Designing a nanobody against a DUF2513 domain-containing protein: questions and answers

The target is a DUF2513 domain-containing protein from Bacillota, and its sequence is: MGQLHIKGRILQLINENKALWDYEVADKILVEYNLTSDYWKKTVRVTLTDLYSSGLIESLEEKLDDGKHFEQDKILFKFAMTGFGLSRMRDTALL

The binder is a nanobody, and its starting sequence is: DVQLVESGGGVVQPGGSLRLSCVASGYDISRYMIGWYRQAPGKEREKVAHINSGGNIFYADSAKGRFTISRDESKNTVYLQMNSLRPEDTAAYYCRAIDLKERSMYWGQGTLVTVSS

The two are predicted to dock like this:
């Protein structure tokens, strides 16, 4: 059985944990998928941006990165599922 | 390089209405998540509402049913229509733009709203 595509797994992780910071999502995905490069960190961040723009997730909190996670003075988001996002997860069998 | 200018604040009686404007320059507002925040004296700044680049809107519980956020791309402006104002809505109101792709954040200077008899 192959692994779930990263986009679908990101939705599951956010749902299972109620809300996650973008760096928490990246950390979990990189560990779970055994990925180590900055390419995959960027891929997770781009994927989160796409999910947000599509209305599947929403930002509950924002803070500036102090340099510990991605890049100093860039904004970090704490994401949660929207009702639309949960509906789409059901429709695509991610629940 | 994004600059945000708020306007529309003022003094209004309880039950009154105000419309705040946030005019952006330097970039097209359709690229950003733009939100309104407020800070009452002695309190932390809190989110009131936002509209993302795709047009999806979120309201804080304190704003639901009374406030409406909208945008006019032709004027590069985001509005906050505030109805049924209460004394507890008294605060400095700030516009904030976030570029999700670049992960950058910009604040306006604020506009004061006072709700009192």
């Amino acid at each position: 059985m192959g692994q779930l595509h990263i986009k679908g797994r990101i939705l599951q992780l956010i749902n299972e944990n109620k809300a996650l910071w973008d760096y928490e999502v990246a950390d979990k995905i990189l560990v779970e998928y055994n990925l180590t490069s900055d390419y995959w960190k960027k891929t997770v961040r781009v994927t989160l941006t796409d999910l947000y723009s599509s209305g599947l997730i929403e930002s509950l909190e924002e803070k500036l990165d102090d340099g510990k996670h991605f890049e100093q003075d860039k904004i970090l988001f704490k994401f949660a599922m929207t009702g639309f996002g949960l509906s789409r997860m059901r429709d695509t069998a991610l629940l | 390089d994004v600059q945000l200018v708020e306007s529309g604040g003022g003094v209004v009686q309880p039950g009154g209405s105000l419309r705040l404007s946030c005019v952006a320059s330097g970039y097209d507002i359709s690229r950003y998540m733009i939100g309104w925040y407020r800070q009452a004296p002695g309190k932390e700044r809190e989110k009131v509402a936002h509209i993302n680049s795709g047009g999806n809107i979120f309201y804080a519980d304190s704003a639901k049913g009374r406030f409406t956020i909208s945008r006019d791309e032709s004027k590069n402006t985001v509005y906050l229509q505030m109805n049924s104002l209460r004394p507890e809505d008294t605060a400095a109101y700030y516009c904030r733009a976030i570029d999700l792709k670049e992960r950058s954040m910009y604040w306006g200077q604020g506009t004061l709203v006072t709700v009192s008899s």

Nobody has measured binding here: the structures and the effects of every change are computed by a structure prediction model.

Does a mutant of the starting design, our first template, lose affinity for the target when it carries His50Asn, Asn56Asp and Ser104Asn? No, affinity is predicted to be roughly preserved, so the template stays as it is. Counting residues in order along each chain, positions 50 and 56 belong to CDR2 and 104 to CDR3, two of the loops a nanobody binds with. Neither the old nor the new side chains can be placed reliably against the target, so no contact explains the result.

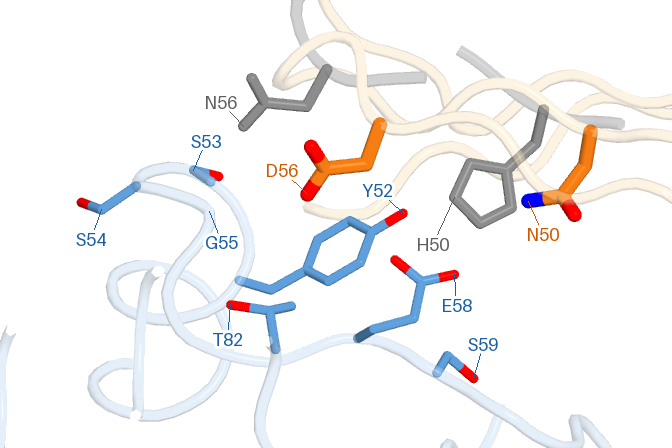
Close-up of Asn56Asp and His50Asn near target residues including Tyr52, Ser53 and Glu58, with old side chains gray, new ones orange and the target's residues blue. These views use one predicted model apiece and draw its polar contacts as dashes; the text counts only contacts that most of the models share.

What would you expect if Asn56Gln in CDR2, with Glu102Asp and Arg103Lys in CDR3, were applied to that template? Expect roughly unchanged binding, according to the prediction, and no change of template. Two of these replacements are conservative: Asp keeps the negative charge of Glu, and Lys keeps the positive charge of Arg. That may be why little moves, but the model gives no dependable placement before or after.

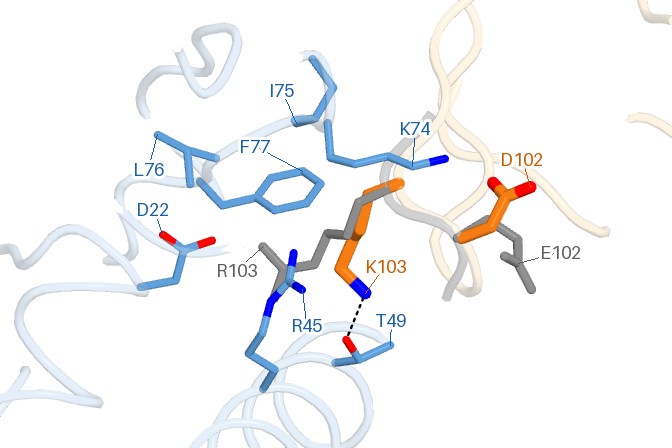
Close-up of Arg103Lys and Glu102Asp near target residues including Arg45, Thr49, Lys74 and Ile75.

Would Arg96Tyr, Ile98Tyr and Arg103Lys, all in CDR3, hurt how this binder sticks to the target? Yes, the mutant is predicted to bind less well, and the template is kept. Arg103Lys also featured in the previous, neutral mutant, so suspicion leans toward the two new tyrosines. That is only a lean, because the three were changed together and no reliable contacts are available to settle it.

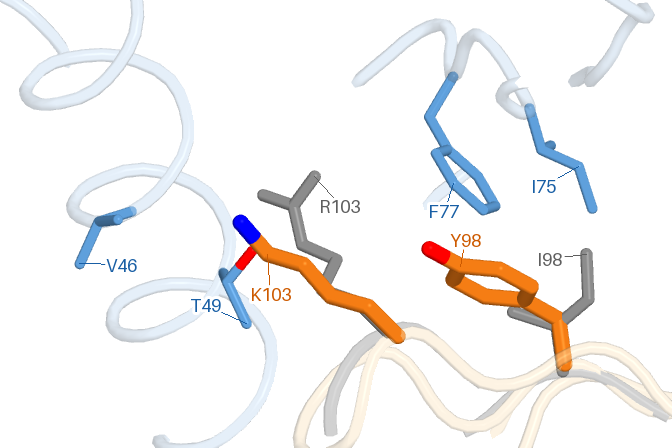
Close-up of Arg103Lys and Ile98Tyr, the old binder laid onto the new pose, with target residues Val46, Thr49, Ile75 and Phe77.

Does Arg103Tyr give this binder better affinity for the target than the template has? Yes, better affinity is predicted, and the mutant becomes the new template. The old Arg103 had no trustworthy position. Tyr103, in CDR3, now lies against the target's Arg45, Thr49 and Lys74, and its backbone hydrogen-bonds with the backbone of Ile75. A likely reason is charge: arginine would bring a positive charge to a spot already holding Arg45 and Lys74, while tyrosine offers a neutral aromatic ring.

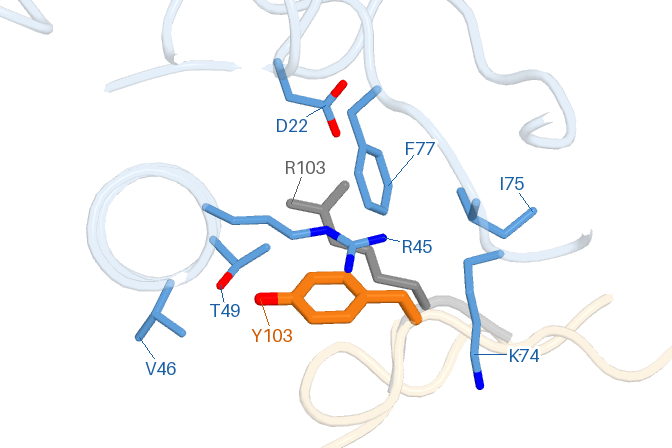
Close-up of Arg103Tyr with target residues including Arg45, Thr49, Lys74 and Ile75.

I'm planning to introduce Asn56Gln, Glu102Trp and Tyr103Gln. What happens to binding? It is predicted to fall sharply, so the template stands. In the template, Asn56 only grazes the target's Tyr52 to Gly55 stretch, the backbone of Glu102 hydrogen-bonds to Lys74, and Tyr103 makes the contacts just described. In the mutant none of the three can be placed with confidence. Glutamine lacks tyrosine's aromatic ring, which may matter, but this mutant cannot say which replacement does the damage.

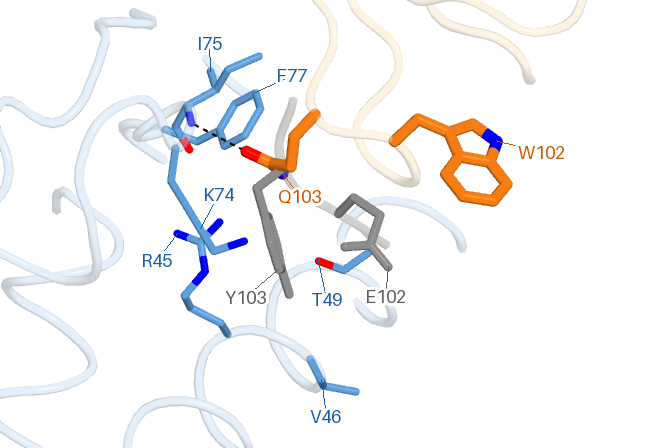
Close-up of Tyr103Gln and Glu102Trp with target residues including Arg45, Thr49, Lys74 and Ile75.

So if I introduce Tyr103Leu alone, does binding go down? Yes, it drops a long way in the prediction, and the template is unchanged. Here a single replacement carries the whole effect. Tyr103's contacts with the target's Arg45, Thr49, Lys74 and Ile75 give way to a leucine with no reliable placement. Leucine is greasy but has neither an aromatic ring nor a hydroxyl, so oiliness alone probably does not satisfy this spot.

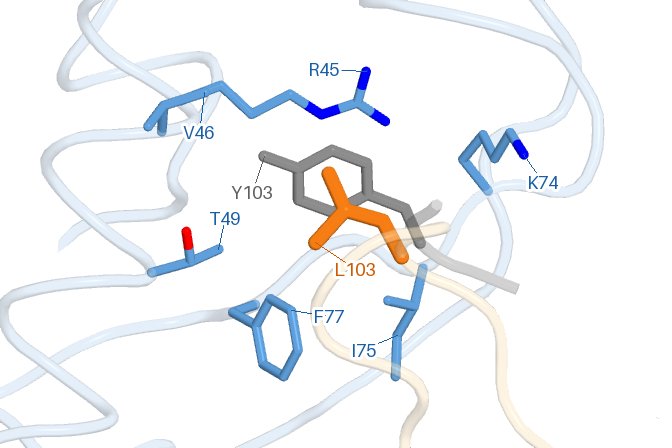
Close-up of Tyr103Leu with target residues including Arg45, Thr49, Lys74 and Ile75.

Does the mutant with Arg96Ala and Tyr103Asp lose affinity for the target? Yes, a large loss is predicted, and the template is kept. Arg96, in CDR3, forms a salt bridge with the target's Glu62, which alanine cannot make. At 103, aspartate might be expected to like the neighboring Arg45 and Lys74, yet the model finds no dependable pose for it. Its small size, with no ring, may be the trouble, though the two replacements are not separated.

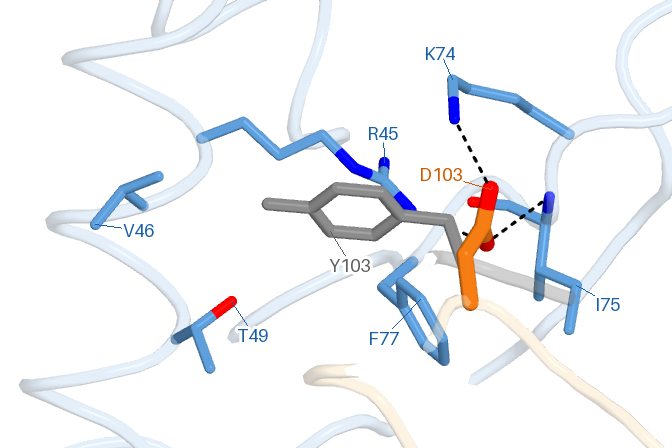
Close-up of Tyr103Asp with target residues including Arg45, Thr49, Lys74 and Ile75.

What would you expect if Asn52Trp, Tyr103Gln and Met105Tyr were applied to the template? Expect much weaker binding, by the prediction, and no new template. Asn52, in CDR2, hydrogen-bonds through its side chain to the backbone of the target's Tyr52 and rests on that residue. Met105, in CDR3, sits against Leu64 and Ile75. These contacts and those of Tyr103 all become uncertain. Losing the tyrosine ring at 103 is a plausible contributor, while the parts played by the tryptophan and the new tyrosine remain unknown.

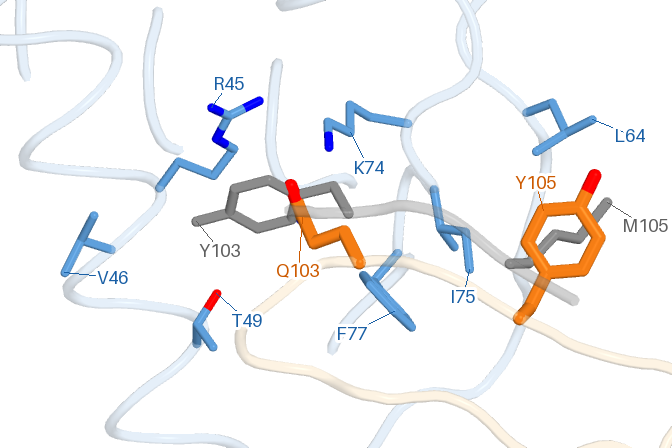
Close-up of Tyr103Gln and Met105Tyr with target residues including Arg45, Thr49, Leu64 and Ile75.

Would Arg96His hurt how this binder sticks to the target? Probably not: no real effect is predicted, and the template keeps its arginine. The salt bridge from Arg96 to the target's Glu62 disappears, and His96 finds no lasting partner. Histidine is shorter than arginine and mostly uncharged at neutral pH, which fits the lost contact. Since binding is predicted to hold, that salt bridge seems to contribute little by itself.

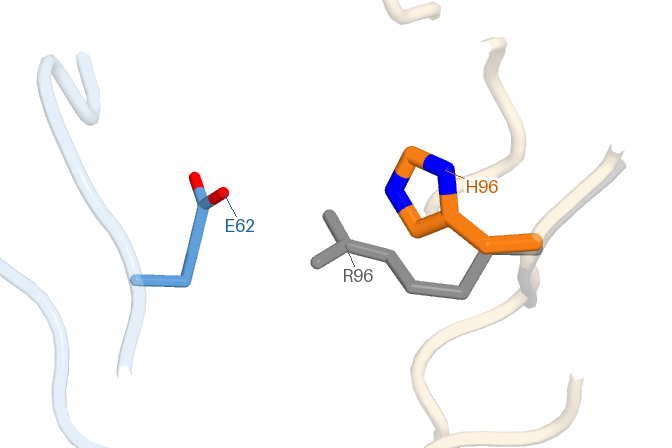
Close-up of Arg96His with the target's Glu62.

Does combining Phe58Tyr, Tyr103Gly and Met105Ala give this binder better affinity than the template has? No, far poorer affinity is predicted, and the template stays. Phe58, in CDR2, merely brushes the target's Glu58, whereas Tyr103 and Met105 both have real contacts to lose. Glycine has no side chain and alanine has a tiny one, so lost contact surface is a reasonable guess. The mutant does not show how much each position matters.

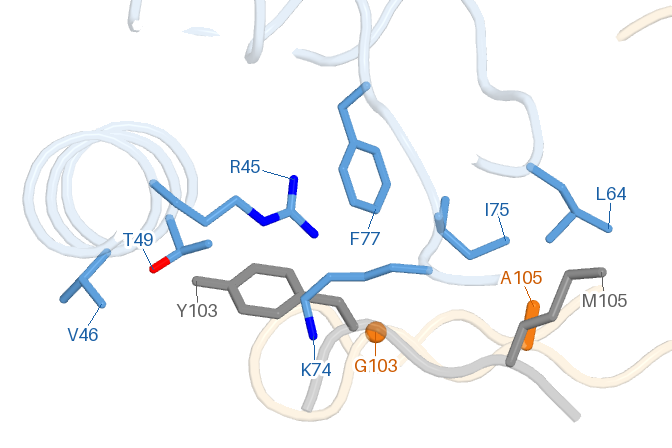
Close-up of Tyr103Gly and Met105Ala with target residues including Arg45, Thr49, Leu64 and Ile75.

I'm planning to introduce Asn52Phe and Phe58Leu, both in CDR2. What happens to binding? It is predicted to increase, and this mutant becomes the template. Phe52 gives up Asn52's hydrogen bond to the backbone of the target's Tyr52 but lies against both Tyr52 and Ser53. Leu58 has no stable contact, and Leu100 in CDR3 newly touches Thr49. An aromatic ring facing the target's Tyr52 is a sensible match, although the two replacements were not tried apart.

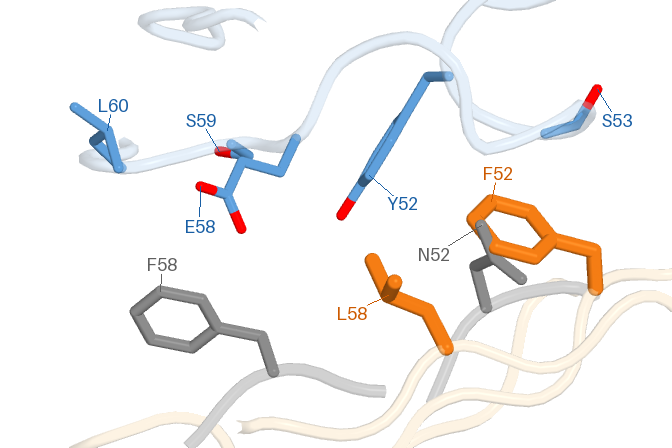
Close-up of Asn52Phe and Phe58Leu with target residues including Tyr52, Ser53 and Glu58.

So if I introduce Ile98Trp, Leu100His and Tyr103Ala in CDR3, does binding go down? Yes, a steep drop is predicted, and the template is retained. Ile98 sits against the target's Ile75 and Phe77, and Leu100 against Thr49, Tyr52 and Phe77, so both face greasy surface; Tyr103 keeps its usual contacts. None of the new side chains is placed reliably. Alanine's missing ring and histidine's polarity could each contribute, but the shares cannot be divided.

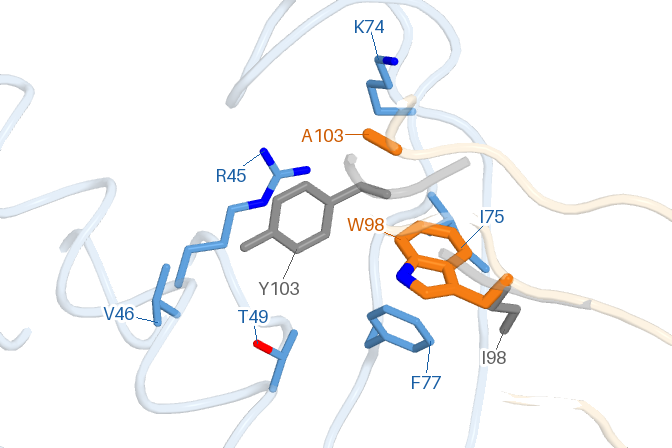
Close-up of Tyr103Ala and Ile98Trp, the mutant laid onto the earlier design's pose, with target residues including Thr49, Lys74, Ile75 and Phe77.

Does the mutant with Ile29Val in CDR1, plus Ser53Ile and Gly54Ser in CDR2, lose affinity for the target? No, it gains a great deal in the prediction and becomes the new template. Position 29 touches nothing steadily before or after. Ser53 and Gly54 were also idle, but now Ile53 and Ser54 each pair backbone to backbone with the target's Ser53. Ile53 also rests on Ser53, while Ser54 sits on the target's Ser54 and hydrogen-bonds through its side chain to that residue's backbone. Nearby, Lys47 of the framework gains a salt bridge with Glu58, Phe52 trades Ser53 for Gly55, and the side chain of Asn56 switches its hydrogen bond from the backbone of Ser53 to that of Ser54. A small polar serine plausibly suits this polar stretch, but the replacements share the credit.

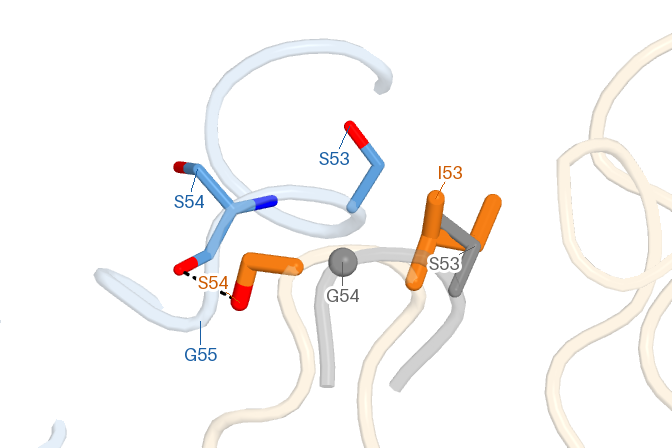
Close-up of Gly54Ser and Ser53Ile, the old binder laid onto the new pose, with target residues Ser53, Ser54 and Gly55.

What would you expect if Phe52His, Leu58His and Glu102Gln were applied to the template? Expect much weaker binding, as predicted, and an unchanged template. His52 keeps touching the target's Tyr52 and Gly55 and adds hydrogen bonds to Glu58 and the backbone of Tyr52. His58 keeps Glu58 but loses Thr82 and Phe84. Gln102 retains the backbone hydrogen bond to Lys74 but not Glu102's salt bridge, as an uncharged side chain must. Met105 also lets go of Glu62. The new polar contacts evidently do not compensate, though no single loss can be blamed.

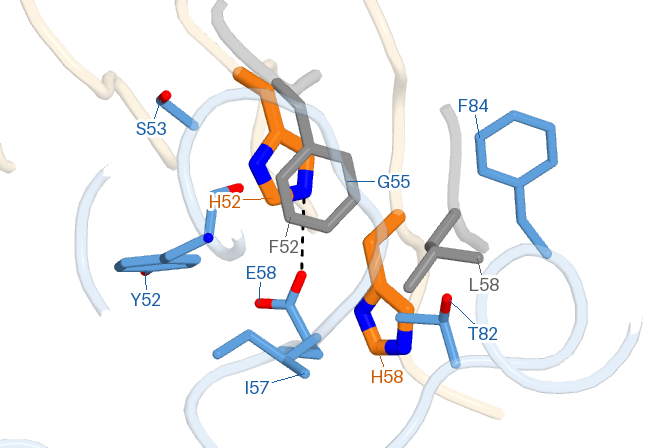
Close-up of Phe52His and Leu58His with target residues including Tyr52, Gly55, Glu58 and Phe84.

Would Met105Leu hurt how this binder sticks to the target? Likely not: about equal binding is predicted, and the template keeps methionine. Both side chains rest on the target's Glu62 and Ile75, and Ile98 picks up a contact with Tyr52. Methionine and leucine are similar in size and greasiness, so this place in CDR3 appears to accept either.

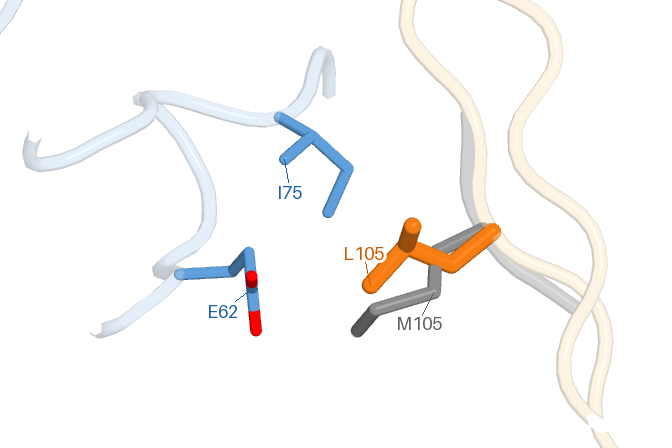
Close-up of Met105Leu with target residues Glu62 and Ile75.

Does the mutant with Asn56Phe, Leu100Arg and Tyr103Phe have better affinity for the target than the template? No, much poorer affinity is predicted, so the template holds. Phe56 still touches Phe84 and adds Gly55, but Asn56's hydrogen bond to the backbone of Ser54 is gone. Arg100 gains a salt bridge with Asp50 and a hydrogen bond to Ser53 while leaving Thr49 and Tyr52. Phe103 keeps the aromatic contacts and the backbone pairing with Ile75 but loses Tyr103's hydrogen bond to Thr49, having no hydroxyl. Swapping greasy Leu100 for a charged side chain may also cost something; which replacement dominates is unclear.

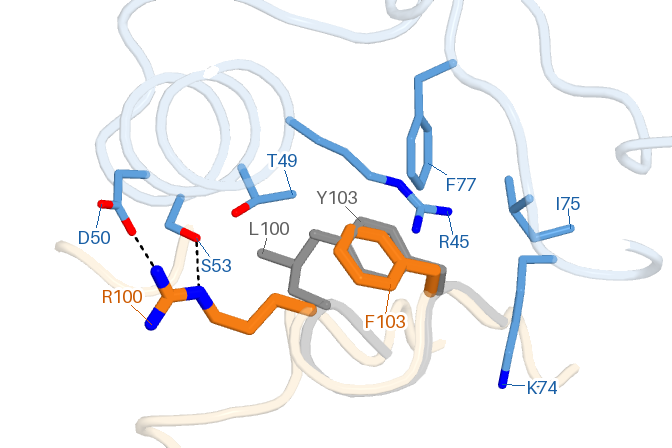
Close-up of Tyr103Phe and Leu100Arg with target residues including Arg45, Thr49, Asp50 and Ser53.

I'm planning to introduce Phe52Arg and Glu102Tyr. What happens to binding? It is predicted to decrease greatly, and the template remains. Arg52 still lies on the target's Tyr52 and Gly55 and hydrogen-bonds to the backbone of Ile57, but it no longer touches Glu58. Tyr102 keeps the backbone hydrogen bond to Lys74 and, being uncharged, loses the salt bridge. The disturbance spreads: Lys47 loses its salt bridge with Glu58, and Ile53 its backbone pairing with Ser53. The two replacements cannot be ranked.

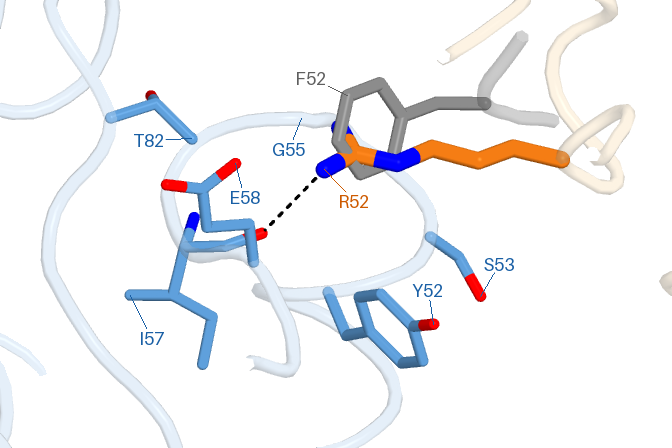
Close-up of Phe52Arg with target residues including Tyr52, Gly55, Ile57 and Glu58.

So if I introduce Ile53Pro and Ser54Ala in CDR2, does binding go down? Yes, it falls far in the prediction, and the template is kept. Both positions lose all their stable contacts with the target's Ser53 and Ser54, and the whole pose shifts. Lys47 now pairs with Glu62 instead of Glu58, and Phe52 and Asn56 move back toward Ser53. Proline is poorly suited to backbone hydrogen bonding and alanine has no hydroxyl, which fits the losses, though the pair was changed together.

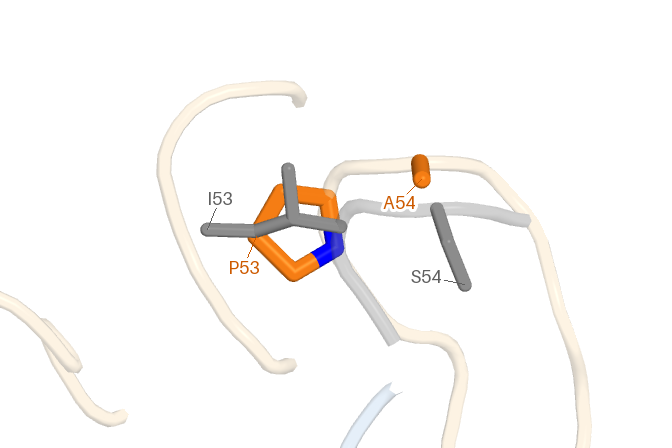
Close-up of Ser54Ala and Ile53Pro, the old binder laid onto the new pose, with no target residue close enough to be drawn.

Does the mutant with Met33Ile in CDR1, plus Asn56Val and Ile57Thr in CDR2, lose affinity for the target? No, it is predicted to gain affinity, and it replaces the template. Ile33 touches the target's Tyr52 just as Met33 did. Val56 keeps the contact with Phe84 but gives up Asn56's hydrogen bond to the backbone of Ser54. Thr57 loses a faint brush with Phe84, and Leu58 lets go of Thr82. With contacts lost and none gained, the interface does not explain the improvement.

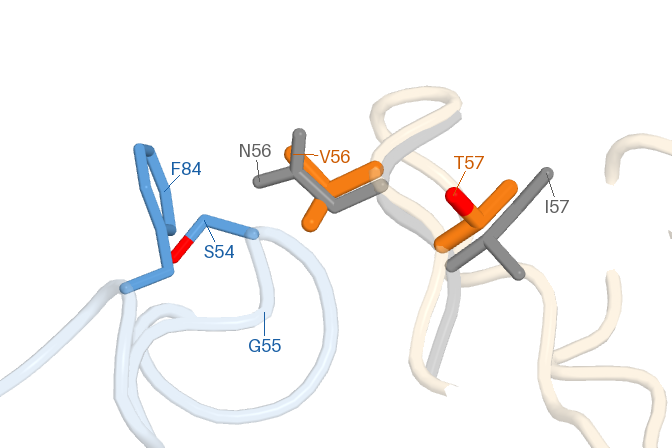
Close-up of Asn56Val and Ile57Thr with target residues Ser54, Gly55 and Phe84.

Which design comes out on top? It is this last mutant, predicted to bind far better than the starting design, and its sequence is: DVQLVESGGGVVQPGGSLRLSCVASGYDVSRYIIGWYRQAPGKEREKVAHIFISGVTLYADSAKGRFTISRDESKNTVYLQMNSLRPEDTAAYYCRAIDLKEYSMYWGQGTLVTVSS

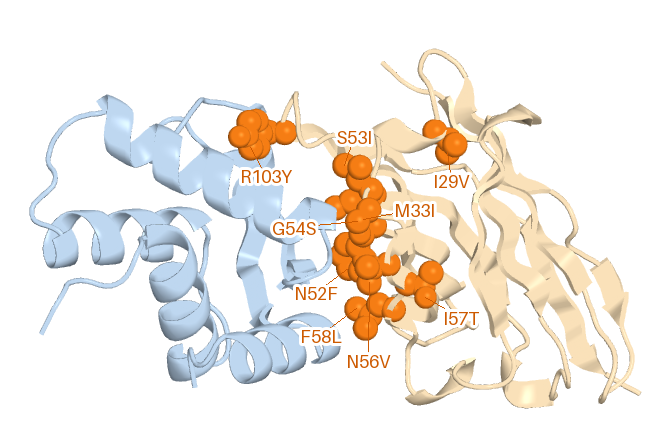
The whole final complex, with the target pale blue, the binder pale orange and the side chains that differ from the start shown as orange spheres.

What, then, does this target want from a binder? The predictions favor tyrosine at 103 most clearly, set against the target's Arg45, Thr49 and Lys74. Leucine there fails by itself, and every mutant with glutamine, aspartate, glycine, alanine or phenylalanine replacing that tyrosine also does badly, though always alongside other replacements. Next door, Glu102 suits the positive Lys74; the uncharged side chains tried there appear only in losing combinations.

What belongs around those two? Greasy side chains at 98 and 100 suit the surface near Tyr52 and Phe77, and the mutants that put histidine or arginine at 100 do poorly. Position 105 takes methionine or leucine equally. Arg96 reaches Glu62, but histidine serves about as well, so that salt bridge looks optional.

And in CDR2? Phenylalanine at 52 suits Tyr52 and Gly55, while histidine and arginine there come with heavy predicted losses. Isoleucine at 53 and serine at 54 line up with the target's Ser53 and Ser54; proline and alanine in their place, tried together, are best avoided. Valine at 56 meets Phe84, leucine at 58 meets Glu58, and Lys47 from the framework pairs with Glu58, too. Since many of these replacements arrived in groups, their separate worth remains uncertain, and testing them one at a time would teach the most.